Editing a nanobody against bacterial 5-hydroxyisourate hydrolase

The surface that this nanobody covered on bacterial 5-hydroxyisourate hydrolase was made of a largely hydrophobic patch of strands, a neighbouring loop and the enzyme's C-terminal tail. All structures and outcomes here were computed rather than measured, with each effect judged by comparing modelled interfaces.

Target sequence: MSQTRIHQLKQILLACALAGATTFAAAAPNPLSVHVLDLQSGQPTAGVRVTLEQRAGEGWRALAAGVTNAQGRIAALYPEDKAMAAGDYRIVFETGEHYARLKQDTFFPRIPVEFKVGGSAQHYHVPLLLSPFGYSTYRGN

Starting nanobody: QVQLVETGGGLVQPGGSLRLSCTASGFTKKILLGTWYRQAPGKQRELVAVIIIATGRINYTDSVRGRFTISRDNTKNMVYLQMNSLKPEDTAVYYCNVDLGDSWGQGTQVTVSS

Folding the sequences together gives this model.
């Protein structure tokens, strides 16, 4: 086993790792992430509640929820340990309550972004560029 | 880790022009969002311009609209800021960012002296 000094530095990564071949594989990233930028301030937007929904008949079933962090991100919005099934999804950004907390008016009670998951794509990233009376979104990296 | 390098700043007279360039080394994907910010002494860094390369949409802060043009080179993963009709109020360190990353370069100083 490693020497005690190097052990202190490596404990975090390899503790367990040691594992034979499997301990050297990186975990797969979560299949879905989001990012919010506030175009008024030019800063990442923390504290935005976001819900992931999957189409269920004529309606939507909630699968997960998160809140954007200090960098305006949710890195792992899809439920952990589950493969993302093909289908129609919707991300709902609760931007109305965000602006209500800032005592600012907005045109949008919330911003739903519907998208398809199919094929061989392993990761989906959905940025939201946000203003009180307008927004942009697109499939990101 | 992405490393950002801004170039093209300098000292110019009011009414002059400069073209800033942003190189994103270590960035292996295509840039989908390019931004320029600036920070004057004693002030908070502010957004100047945004280009959403994926959609072609462009936005500018009001104080530079009509004078500045953000663009990119699709083949080189570079973002530019053409700055025309410069004013003393444009004096700042200019920073680029790509895809809303957490890394920042050293910036490039723009000084417009009257």
């Amino acid at each position: 086993m490693s020497q005690t000094r190097i052990h202190q530095l490596k404990q975090i990564l390899l503790a367990c790792a040691l594992a034979g071949a499997t301990t050297f594989a990186a975990a797969a990233p979560n299949p879905l992430s989001v990012h919010v930028l506030d175009l008024q301030s030019g800063q990442p937007t923390a504290g935005v509640r976001v819900t992931l929904e999957q189409r269920a008949g004529e309606g939507w079933r909630a699968l997960a929820a998160g809140v954007t962090n200090a960098q305006g991100r949710i890195a792992a919005l899809y439920p952990e340990d589950k493969a993302m099934a093909a289908g129609d999804y919707r991300i709902v950004f609760e931007t109305g309550e965000h602006y209500a907390r800032l005592k600012q008016d907005t045109f949008f009670p919330r911003i739903p972004v519907e998208f398809k998951v199919g094929g061989s794509a392993q990761h989906y990233h959905v940025p939201l560029l946000l203003s009180p009376f307008g927004y942009s979104t697109y499939r990101g990296n | 880790q992405v490393q950002l390098v801004e170039t093209g700043g300098g000292l110019v007279q009011p009414g002059g022009s400069l073209r800033l360039s942003c190189t994103a080394s270590g960035f292996t994907k295509k840039i989908l969002l390019g931004t320029w910010y600036r920070q004057a002494p004693g002030k908070q860094r502010e957004l100047v311009a945004v280009i959403i390369i994926a959609t072609g949409r462009i936005n500018y802060t009001d104080s530079v609209r009509g004078r500045f043009t953000i663009s990119r080179d699709n083949t080189k993963n570079m973002v530019y800021l053409q700055m025309n009709s410069l004013k003393p109020e444009d004096t700042a360190v200019y920073y680029c960012n790509v895809d809303l990353g957490d890394s920042w370069g050293q910036g490039t100083q723009v000084t417009v002296s009257s």

Residues are numbered sequentially along each chain, not by an antibody scheme. At the start, the binder's CDR1 lay along the tail, with K29, K30 and L32 meeting target N141, while L33 reached target L129. In CDR2, I52 and A54 rested on target Y138, and R57 hydrogen-bonded to target S136. In CDR3, D99 hydrogen-bonded to target N141 and L100 sat on the strands. Framework residues Y37 and L47 met the target loop around G42. Each variant was made from the best design so far and compared with it.

1. L33W, in CDR1, was predicted to bind far worse. The leucine had rested against target L129, whereas the tryptophan variant could not be placed reliably on the target. Both side chains are hydrophobic, so the large, rigid indole was probably a poor fit for the space.

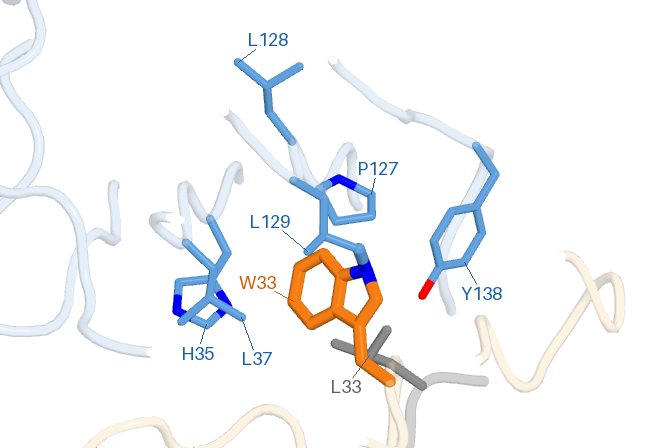
L33W near target L37, P127, L129 and Y138, with the old side chain in gray, the new one in orange and target residues in blue. These views use one predicted model apiece and draw its polar contacts as dashes; only those that persist from model to model count as bonds in the text.

2. With L32F, also in CDR1, predicted binding was much worse. Leucine had lain against G140 and N141 at the tip of the target's tail, and with phenylalanine no dependable binding position emerged. A flat aromatic ring may have been too bulky to sit so close to the target's backbone.

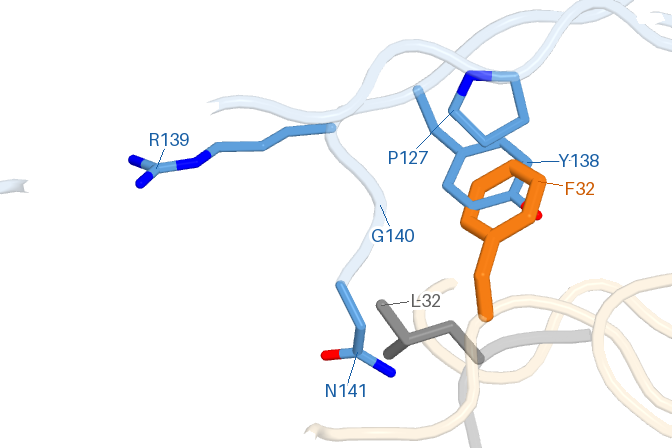
L32F laid onto the earlier design's pose, beside target Y138, R139, G140 and N141.

3. The L32I variant was also predicted to bind far worse. Leucine's fit against target G140 and N141 gave way to an uncertain arrangement of the two proteins. Isoleucine has the same size but branches nearer the backbone, which suggested that shape mattered here as well as volume.

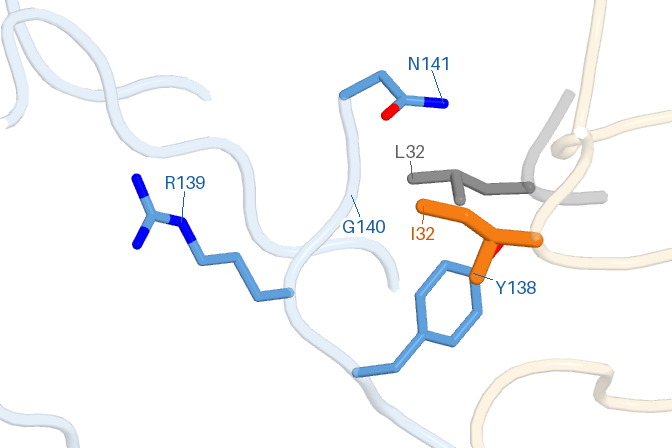
L32I with target Y138, R139, G140 and N141.

4. A54L, in CDR2, made predicted binding much worse. Alanine had set its single methyl group against target Y138, and the leucine version had no well-defined complex. Leucine often packs well on an aromatic ring, so the likely problem was a lack of room.

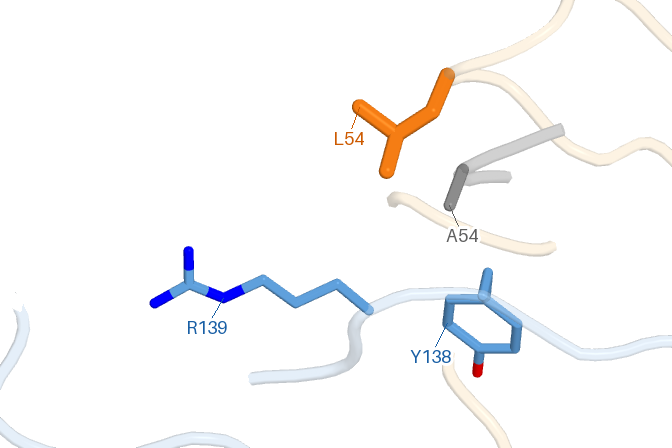
A54L next to target Y138 and R139.

5. L100M, in CDR3, was predicted to bind better. Leucine had touched target H35 and L37, with a backbone hydrogen bond to target R73. Methionine kept these contacts and also reached target P127 and L129. Its longer, unbranched chain seemed able to follow more of the hydrophobic patch. The edit was carried forward.

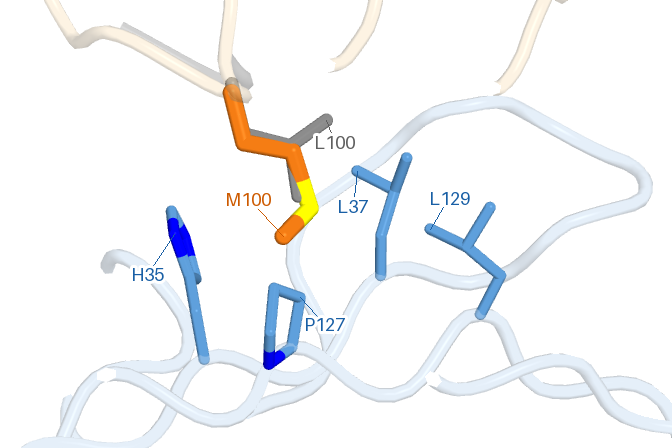
L100M among target H35, L37, P127 and L129.

6. Predicted binding became far worse with G101P, at the next CDR3 position. Glycine had only grazed target R73, yet the proline variant had no trustworthy placement. Proline restricts the backbone and removes its amide hydrogen, either of which could have disturbed the loop carrying M100.

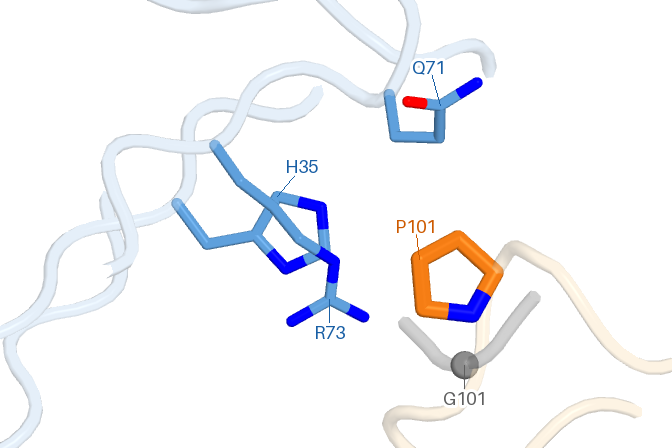
G101P laid onto the earlier design's pose, near target H35, Q71 and R73.

7. L32P gave a design predicted to bind much worse. In the best design so far, L32 touched target Y138 as well as G140 and N141. With proline, the way the nanobody sat was unresolved. The short ring probably could not span the same stretch of tail, and it may have bent CDR1.

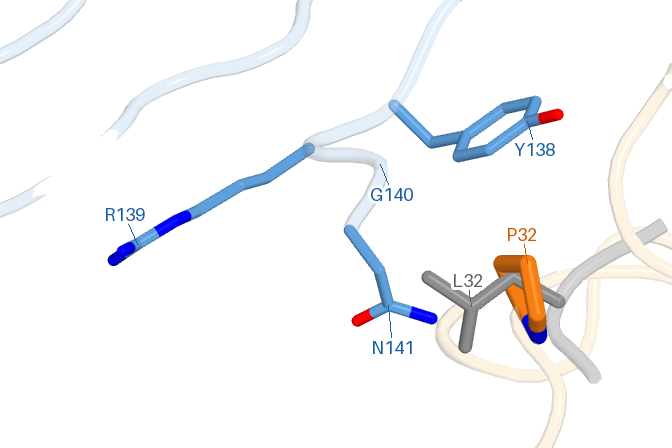
L32P beside the target tail from Y138 to N141.

8. L32F, now on the design carrying M100, was again predicted to bind far worse. No convincing complex replaced the one in which leucine met target Y138, G140 and N141. The change in CDR3 had apparently done nothing to accommodate a ring in CDR1.

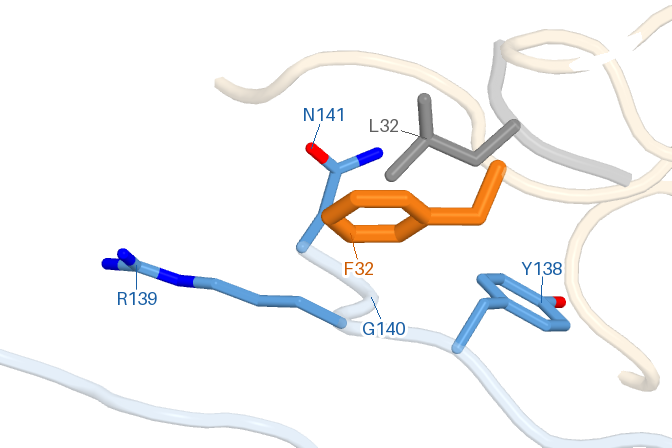
L32F laid onto the earlier design's pose, with target Y138, G140 and N141.

9. For L32G, the prediction was worse binding. Where leucine had packed along the tail, glycine only brushed target Y138 and N141. Other contacts disappeared too: binder A54 left target Y138, binder D99 lost its hydrogen bond to target N141, and binder D102 lost a salt bridge with target R73. Leucine therefore seemed to help seat all three CDRs, and none of the larger, smaller or differently shaped replacements matched it.

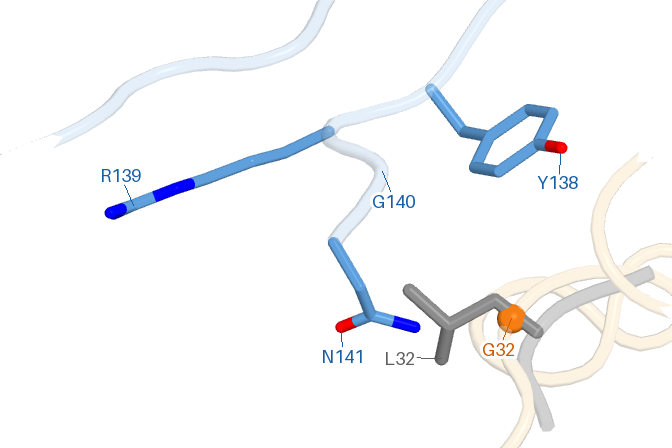
L32G facing target Y138, R139, G140 and N141.

10. Repeated alongside M100, L33W was predicted to bind much worse. Leucine had still been in contact with target L129, and tryptophan again left the complex poorly defined. Seeing this in two backgrounds strengthened the inference that the space was too tight for an indole.

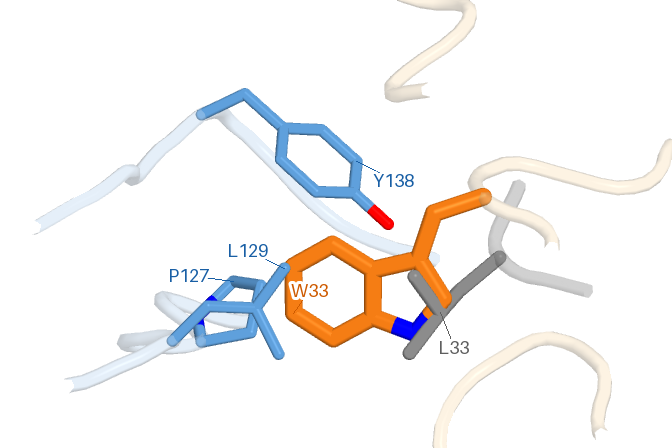
L33W near target P127, L129 and Y138.

11. The CDR2 edit I52V was predicted to bind worse. Isoleucine had bridged target L129 and Y138, but valine, one carbon shorter, reached only Y138. The framework contacts also shifted: binder Y37 and L47 gained hydrogen bonds to the backbone of target L39 and Q40, while L47 left target G42. Backbone hydrogen bonds from binder R45 to target Q43 and from binder M100 to target R73 were lost. The missing bridge was a plausible cause, though not the only change.

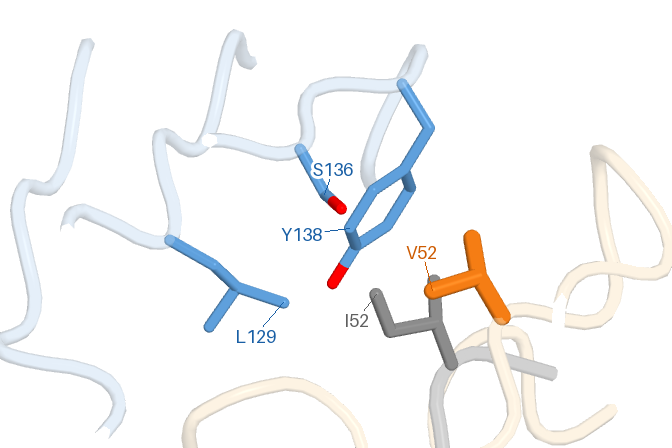
I52V with target L129, S136 and Y138.

12. I52W was predicted to bind far worse. Tryptophan kept isoleucine's contacts with target L129 and Y138 and added target S136. The framework shifted much as it had with valine, and binder Y37 also lost its hydrogen bond to target G42. The contacts did not readily explain so large a drop, but together the two variants suggested a site sized for isoleucine.

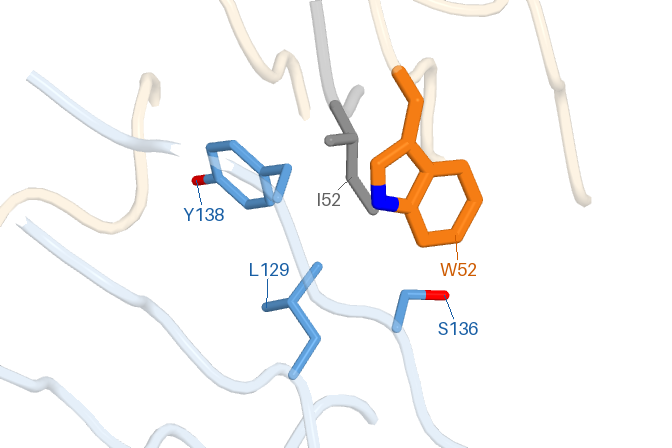
I52W with target L129, S136 and Y138.

13. With A54P, the nanobody was predicted to bind better. Proline rested on target Y138, as alanine had, so no new partner accounted for the gain. Proline rings often stack well on aromatic side chains, and this one may also have stiffened CDR2 while staying more compact than leucine. The edit joined L100M in the best design so far.

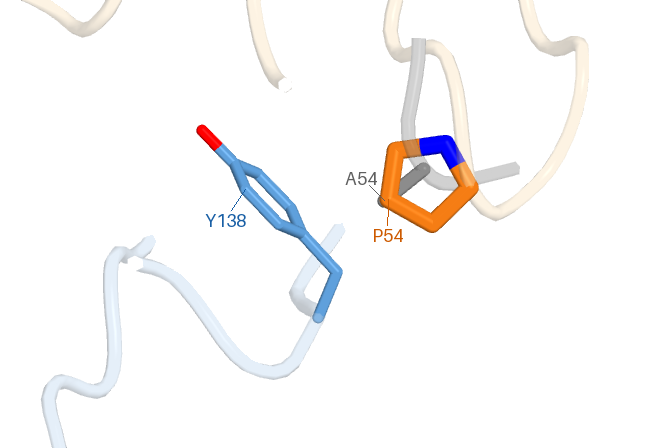
A54P against target Y138.

14. G101A produced a variant predicted to bind far better. Glycine had skimmed target R73, and alanine made no consistent contact with the target. Elsewhere, binder Y37 gained a hydrogen bond to the backbone of target L39 and a contact with target S41. Binder L47 left target G42 and formed a hydrogen bond between its backbone and that of target Q40. The same gains had accompanied both edits at position 52, so they could not by themselves explain the result. Alanine may have steadied CDR3 without the severe constraint of proline. This edit was kept.

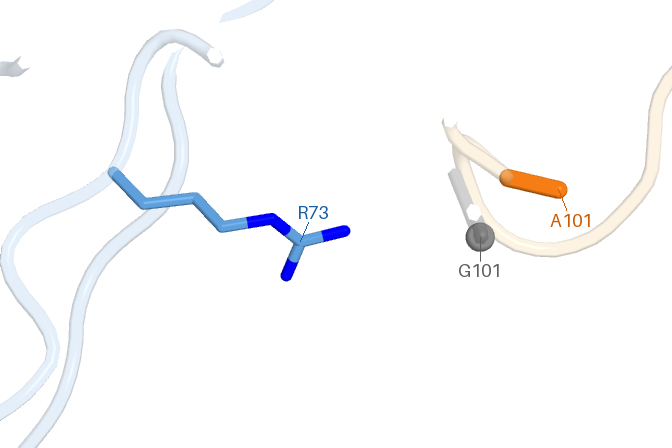
G101A near target R73.

15. M100N was predicted to bind much worse. Methionine had covered target H35, L37, P127 and L129. Of these, asparagine touched only H35, although it made a backbone hydrogen bond to target R73. A short, polar side chain was probably a poor match for the hydrophobic patch, consistent with methionine's earlier advantage over leucine.

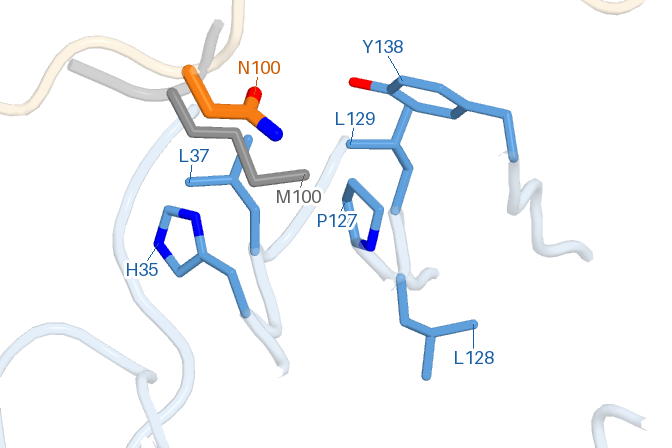
M100N near target H35, L37, P127 and L129.

The best design overall carried A54P+L100M+G101A. It was predicted to bind far better than the starting nanobody, and its interface was modelled with confidence.

Final nanobody: QVQLVETGGGLVQPGGSLRLSCTASGFTKKILLGTWYRQAPGKQRELVAVIIIPTGRINYTDSVRGRFTISRDNTKNMVYLQMNSLKPEDTAVYYCNVDMADSWGQGTQVTVSS

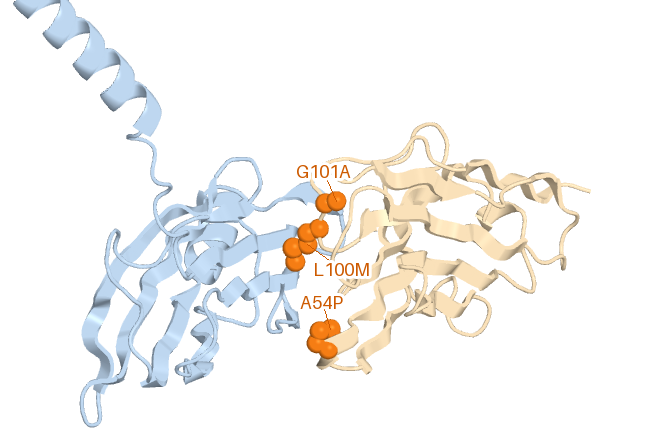
The whole final complex, with the target in pale blue, the binder in pale orange and the side chains that differ from the start as orange spheres.

On this target, the predictions favoured closely fitted hydrophobic side chains. The patch of target H35, L37, P127 and L129 suited a long, flexible methionine at binder position 100. Target L129 was also met by leucine at 33 and by isoleucine at 52, which bridged across to target Y138. That tyrosine suited a compact proline at binder position 54, and the tail from Y138 to N141 preferred leucine at 32. Alanine was favoured at 101, perhaps for its effect on the loop.

Polar contacts surrounded this core, although no edit tested their side chains directly. Binder K30 and D99 hydrogen-bonded to target N141, binder D102 formed a salt bridge with target R73, and framework Y37 and L47 held the target loop from L39 to G42.

The predictions argued against large aromatic rings at binder positions 32, 33 and 52, and against shortening the side chain at 32 or 52. They also disfavoured isoleucine at 32, leucine at 54, a short polar residue at 100, and proline at 32 or 101.